# Fitting a nanobody to a Gfo/Idh/MocA-like oxidoreductase

This site posed a mixed chemical problem: a binder had to cover leucine, isoleucine and alanine side chains where a helix lies beside a strand, while accommodating exposed backbone groups and a charged rim. The target was a Gfo/Idh/MocA-like oxidoreductase N-terminal domain-containing protein from Morganellaceae, possibly just one domain of it.

Target sequence: MKIKHKPVRKLIVFGCGPHFLNRYLDVLLEYRDTIEVMLIVDLKCREMKIRCALDEKGLKPRAYLFLDEKYRNYPDSDEIHKLLSAIPEAHQADAVIVSTEPKAHKAYALWAAANGLNVFMDKPITAP

Starting nanobody (VHH): EVQLVESGGGLVQAGGSLRLSCVASGITIEDRAMAWYRQPPGNERDWVATILKDNIAYADSVKGRFTVSRDNAKNTLYLQMNSLEPEDTATYYCWDYKYDIWGQGTLVTVSS

Here is the predicted structure of the unmutated complex.
Amino acid sequence: MKIKHKPVRKLIVFGCGPHFLNRYLDVLLEYRDTIEVMLIVDLKCREMKIRCALDEKGLKPRAYLFLDEKYRNYPDSDEIHKLLSAIPEAHQADAVIVSTEPKAHKAYALWAAANGLNVFMDKPITAP
Amino acid sequence: EVQLVESGGGLVQAGGSLRLSCVASGITIEDRAMAWYRQPPGNERDWVATILKDNIAYADSVKGRFTVSRDNAKNTLYLQMNSLEPEDTATYYCWDYKYDIWGQGTLVTVSS
Repeated sequence: MKIKHKPVRKLIVFGCGPHFLNRYLDVLLEYRDTIEVMLIVDLKCREMKIRCALDEKGLKPRAYLFLDEKYRNYPDSDEIHKLLSAIPEAHQADAVIVSTEPKAHKAYALWAAANGLNVFMDKPITAP
Repeated sequence: EVQLVESGGGLVQAGGSLRLSCVASGITIEDRAMAWYRQPPGNERDWVATILKDNIAYADSVKGRFTVSRDNAKNTLYLQMNSLEPEDTATYYCWDYKYDIWGQGTLVTVSS
């Protein structure tokens, strides 16, 4: 019997910026048979750039959520909770990557913790 | 009593367009998390899109082809469906998150 029923790790990505793309994209593409991206969350102003970058590399998330600019900093945790709870692709996830600007981390981390998900927080790059 | 009534379904050729409506009564839809789902014949109900305020999430299967919008004055949620494919054939439902209430559905049939 071949070992081909490995568990699929199902991820939500909060923040799909240059840091995420440079650090995680190649790994996700290499392991796309065992890792599935359920939802990409970012700001509406980044939609075209993100779709183009992922389409060029062949990464096909199950869904996208593009938020209004007002959600960039300190998004309301209750609103984020309601929105994500009404997206079934988010409920199928077992882990999250949080790679947003730090001011948005709390809402996404709280939602992930409330749902028992593993959280991988990306460190800010300390620029010279 | 909260009710959601879908309409606008019908038979359409592949490549065509339809606009579905979901008229709500007993609630004001303006600031509510609501969604569109669809159930293909003989299959389970699939999520299509979710809206809360100005934020909308779409399933990848409908990317670029379907658009959700709201008319608060008419208390109506819309699903504009363009570039329809036979795989879009389904009964379409609107759903309210807070009360977990579904409409009766409207059938969309896309012929090849």

All structures and outcomes here were computed predictions, untested by experiment. Numbering runs sequentially along each chain, without an antibody scheme.

Initially, the nanobody's CDR2 spanned the target's strand and helix, CDR3 touched target S85 and A86, and framework residues Y37 and W47 met target P88. Each design added a mutation to the baseline, meaning the best design so far.

## W95->Y

Between W95->Y and the baseline, predicted binding strongly favored the baseline. In CDR3, W95 had rested against target A86, whereas the tyrosine design could not be placed reliably. The smaller ring may have covered the helix less well.

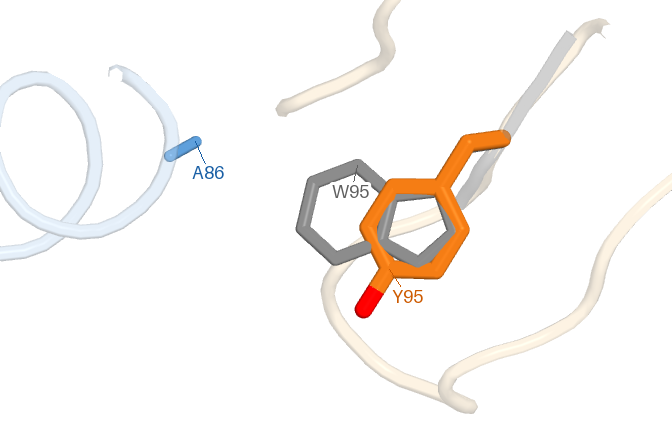
W95->Y overlaid on the earlier pose near target A86, with the old side chain gray, the new one orange and target residues blue. Each close-up shows one of several predicted models, with close polar atoms joined by dashes; the text follows the consensus of the predictions, so the two can differ.

## K53->H

Set against the baseline, K53->H was predicted to bind about equally well. This CDR2 position traded a salt bridge with target E79 for a hydrogen bond, suggesting that a polar partner sufficed. Lysine stayed.

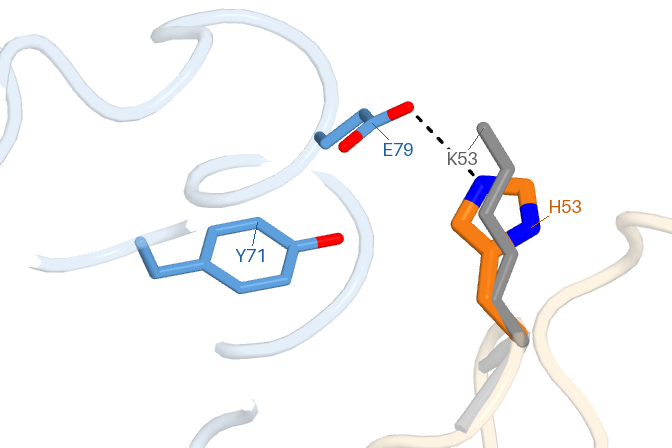
K53->H beside target Y71 and E79.

## N55->H

With N55->H, predicted binding deteriorated sharply. In CDR2, N55 had nestled against target L67, Y71 and L83, hydrogen bonding to Y71 and the D68 backbone. Histidine kept all these interactions, so the contacts did not explain the loss.

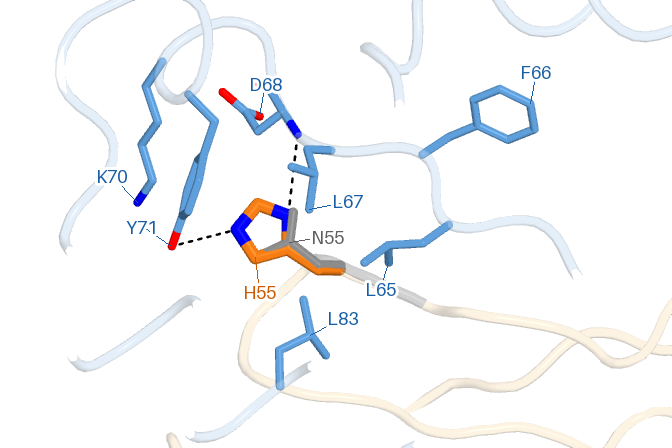
N55->H among target L67, D68, Y71 and L83.

## N55->R

For N55->R, the predicted advantage lay heavily with the baseline. No dependable binding arrangement emerged. Long, charged arginine probably fitted poorly where asparagine had reached the target backbone between L67, Y71 and L83.

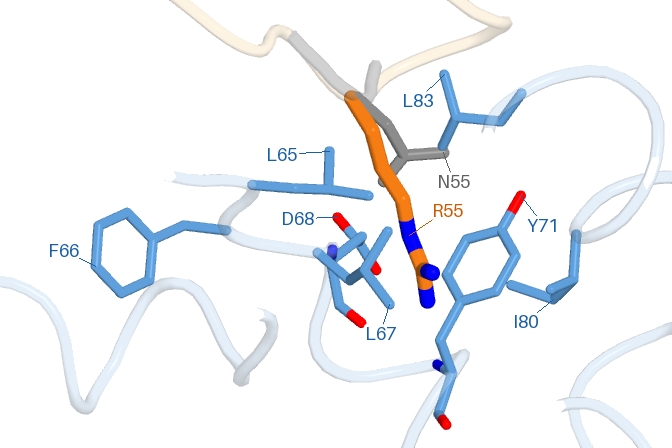
N55->R overlaid on the earlier pose near target L67, D68, Y71 and L83.

## L52->Y

The L52->Y design was indistinguishable from the baseline in modelled binding. Tyrosine preserved this CDR2 leucine's contacts with target E79 and L83 and also reached K82. The extra contact brought no evident benefit, so leucine remained.

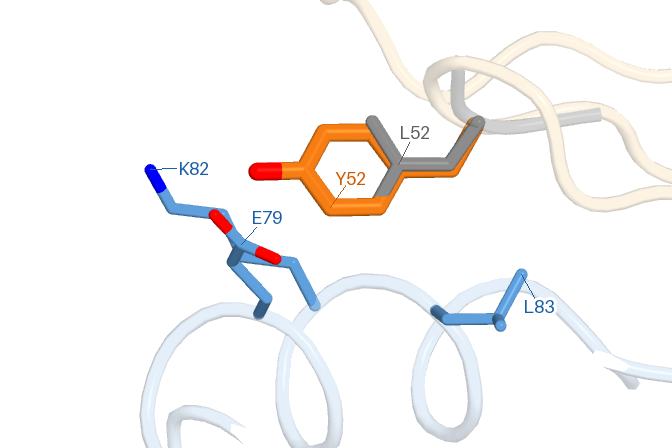
L52->Y beside target E79, K82 and L83.

## T50->L

Expected binding fell steeply with T50->L. In CDR2, T50 had touched target A86 and I87 and hydrogen bonded to the A86 backbone. The leucine design lacked a credible pose, plausibly because it removed a hydroxyl while adding bulk against the helix.

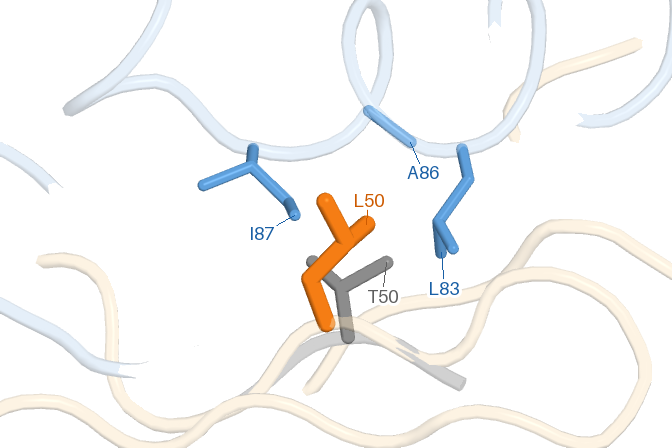
T50->L overlaid on the earlier pose near target L83, A86 and I87.

## A57->K

A57->K lost to the baseline by a wide margin in predicted binding. The CDR2 alanine had pressed its methyl group against target L65 and I87. Lysine left the complex uncertain, and would likely have forced both length and charge into that hydrophobic spot.

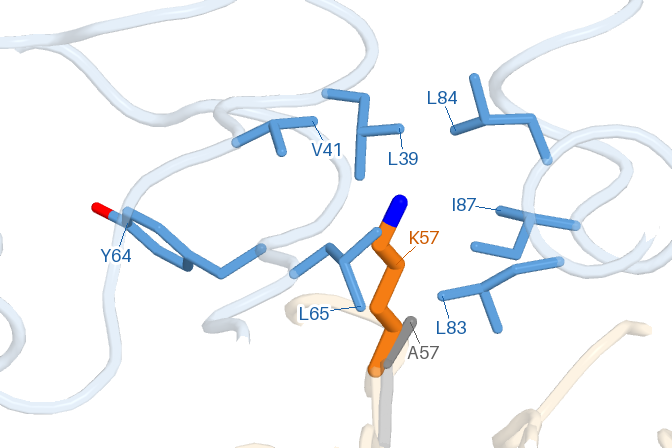
A57->K overlaid on the earlier pose near target L65, L83 and I87.

## N55->S

Compared with the baseline, N55->S showed similar computed binding. Serine kept the target L67 contact and D68 backbone bond but lost Y71 and L83. Meanwhile, binder D54 met target D68, and binder I56 formed a backbone hydrogen bond with target F66, perhaps compensating. Asparagine was retained.

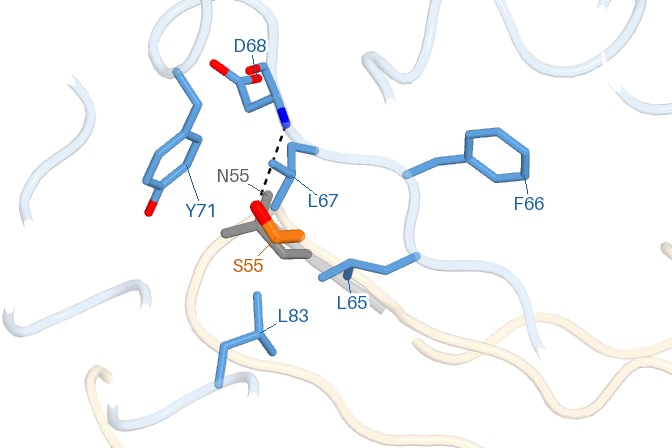
N55->S among target F66, L67, D68 and Y71.

## A57->L

With A57->L, predicted binding worsened greatly, and no reliable complex emerged. Leucine matched the hydrophobic character of alanine's target neighbors, L65 and I87, yet fared as badly as lysine. Together, these mutations pointed to a size limit.

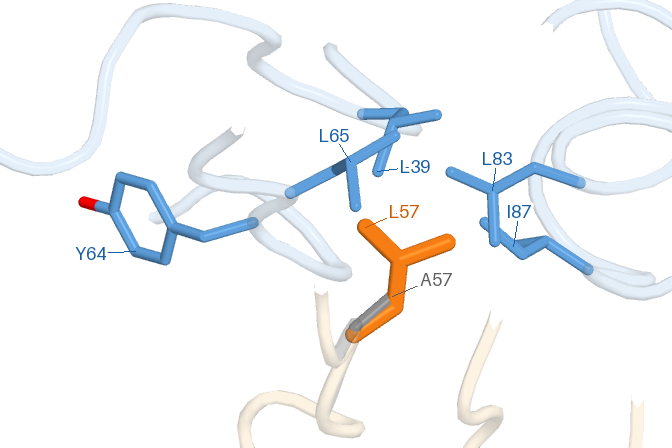
A57->L overlaid on the earlier pose near target L65, L83 and I87.

## Y97->H

Between Y97->H and the baseline, the predicted advantage went to the mutation. Histidine maintained the CDR3 tyrosine's packing against target S85 and A86 and added a hydrogen bond to S85. Binder L52 also exchanged its contact with target E79 for one with K82. The compact ring probably placed a polar atom where the serine could use it. This design became the baseline.

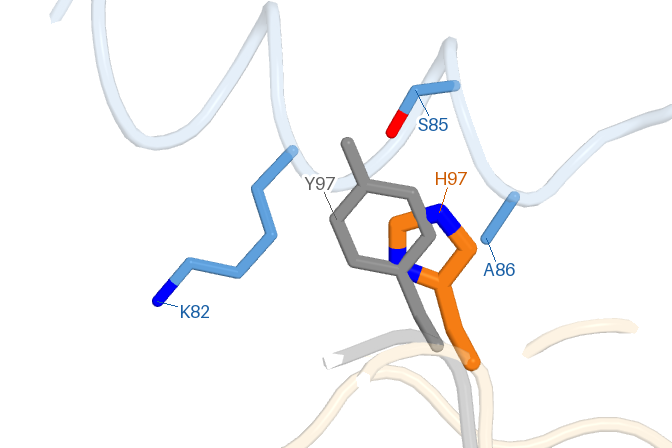
Y97->H beside target K82, S85 and A86.

## N55->S alongside H97

Set against the new baseline, N55->S again left modelled binding about level and was not adopted. Contacts with target Y71 and L83 again gave way to neighboring ones with D68 and F66. Binder K53 also approached the similarly charged target K70.

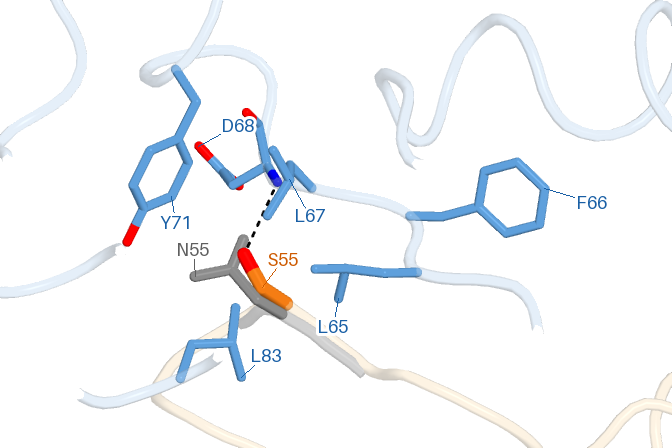
N55->S near target L67, D68, Y71 and L83.

## I56->E

With I56->E, predicted binding improved. The CDR2 isoleucine had only grazed target Y64, L65 and F66. Glutamate formed a salt bridge with target K44 and a backbone hydrogen bond with F66, while binder D54 settled against target D68. A polar residue seemed better suited to this strand edge. The baseline now carried I56->E/Y97->H.

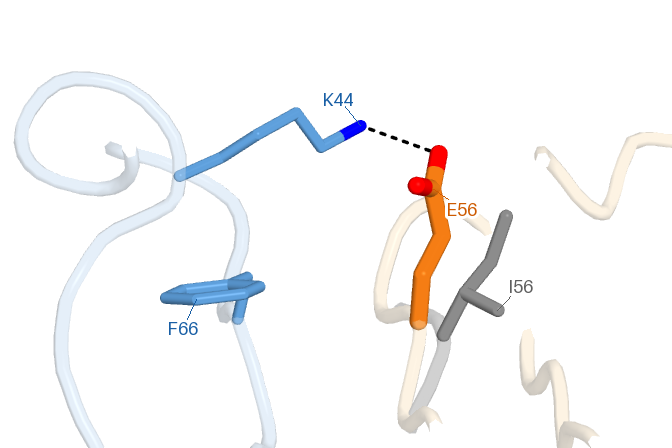
I56->E beside target K44 and F66.

## E56->Q

E56->Q tied with the baseline in predicted binding. Glutamine lost the salt bridge to target K44 but preserved the backbone bond to F66. The earlier gain therefore may have owed more to polarity and backbone pairing than to charge. Glutamate stayed.

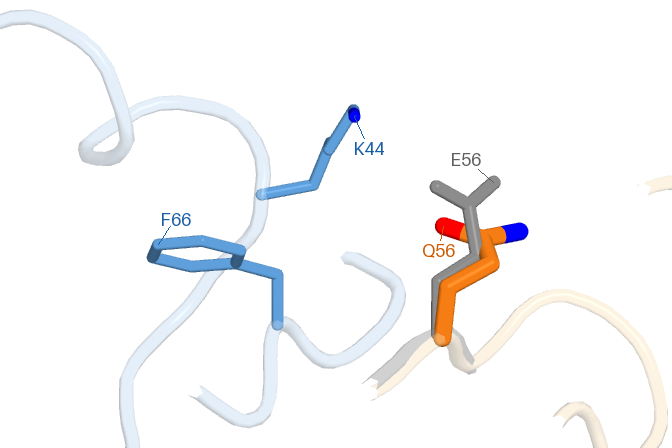
E56->Q beside target K44 and F66.

## D54->G

The D54->G design matched the baseline in expected binding and was set aside. In CDR2, D54 had lain against another acid, target D68, which glycine scarcely reached. Relief from repulsion may have been offset by lost packing or a looser loop.

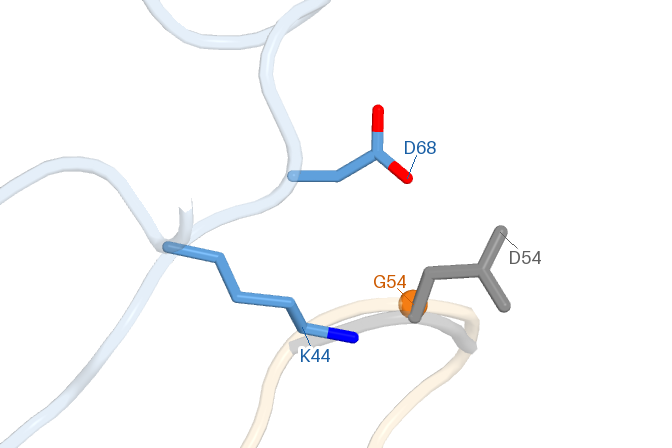
D54->G near target K44 and D68.

## K53->P

Predicted binding deteriorated severely with K53->P, and the nanobody's placement became uncertain. Since histidine had been tolerated without the salt bridge to target E79, the likelier causes were proline's backbone constraint or the loss of any polar link to that glutamate.

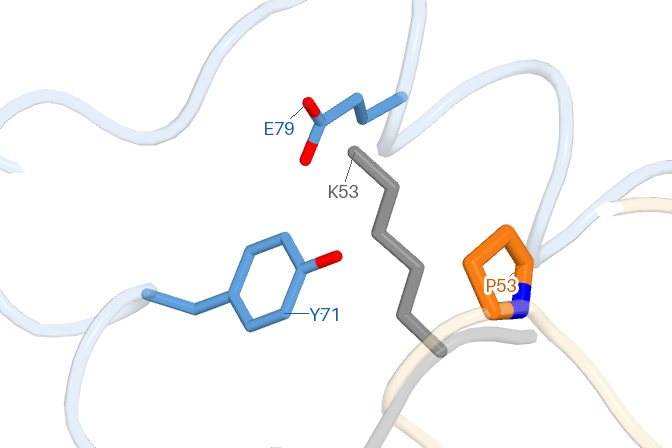
K53->P near target Y71 and E79.

## Y99->L

Neither Y99->L nor the baseline held a predicted advantage. This CDR3 position made no persistent target contact with either side chain, consistent with a place outside the interface. Tyrosine remained.

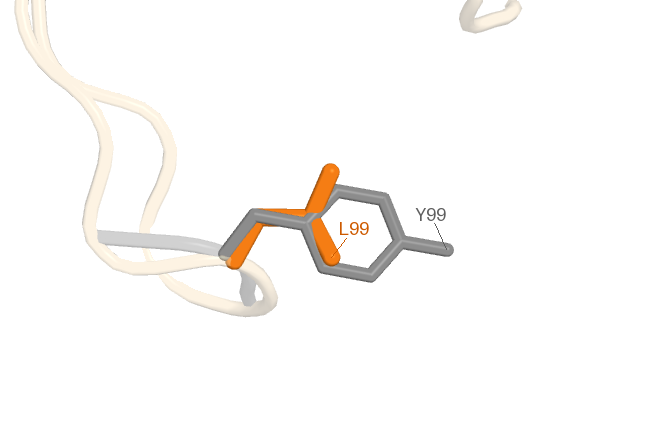
Y99->L, with no target residue near enough to draw.

## N55->P

Against the baseline, N55->P was far inferior in computed binding and yielded no trustworthy pose. Proline lacks both a polar side chain and a backbone NH, so it probably sacrificed the hydrogen bonds to target D68 and Y71, and may have distorted the loop.

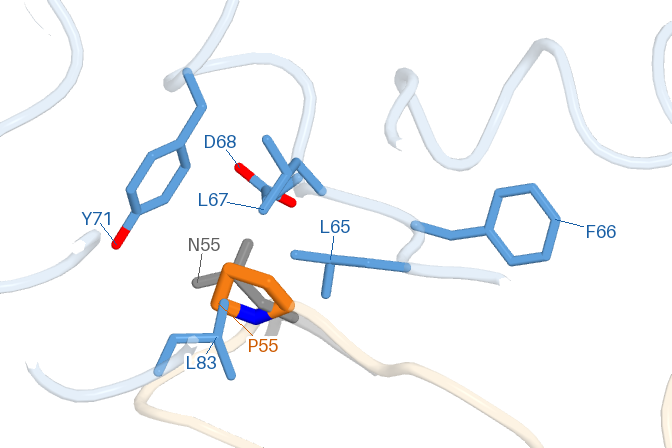
N55->P overlaid on the earlier pose near target L67, D68 and Y71.

## D31->S

With D31->S, predicted binding remained essentially unchanged. In CDR1, the D31 backbone had hydrogen bonded to target K82, which serine only brushed. That peripheral bond apparently contributed little, and aspartate was kept.

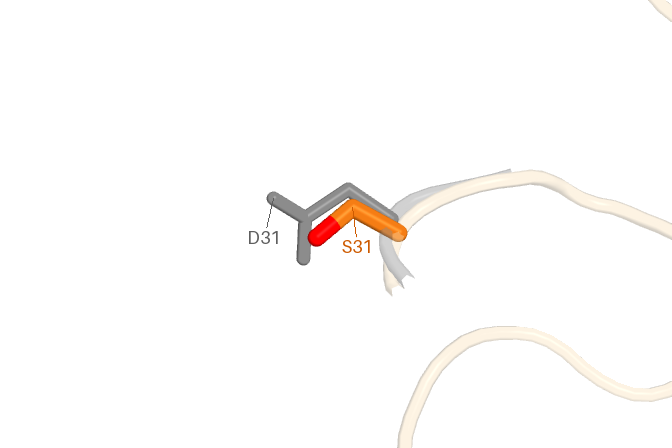
D31->S, with no target residue near enough to draw.

## I56->E/Y97->H

The best design carried I56->E/Y97->H. It was predicted to bind far better than the starting nanobody, through a confidently modelled interface.

Final sequence: EVQLVESGGGLVQAGGSLRLSCVASGITIEDRAMAWYRQPPGNERDWVATILKDNEAYADSVKGRFTVSRDNAKNTLYLQMNSLEPEDTATYYCWDHKYDIWGQGTLVTVSS

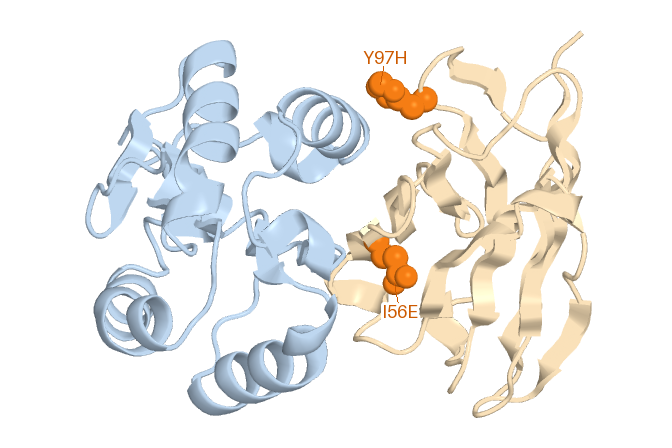
The final complex, with the target pale blue, the nanobody pale orange and the I56->E/Y97->H side chains as orange spheres.

## What this target wanted from a binder

The predictions favored a closely fitted CDR2, with binder E56, Y58 and framework D60 pairing backbone to backbone with target F66, Y64 and R62. Binder position 56 did better with glutamate or glutamine than with isoleucine. Along the target helix, the preferred binder residues were threonine at 50, tryptophan at 95 and a hydrogen-bonding histidine at 97. Framework Y37 and W47 covered target P88, but were never varied.

The predictions also favored small binder side chains at the center: alanine at 57, and asparagine or serine at 55. They argued against the bulkier replacements tried at 50, 55 and 57, proline at 53 or 55, and tyrosine at 95. Binder position 53 accepted lysine or histidine as a partner for target E79, while binder positions 31, 52, 54 and 99 each tolerated the mutation tried without a predicted gain.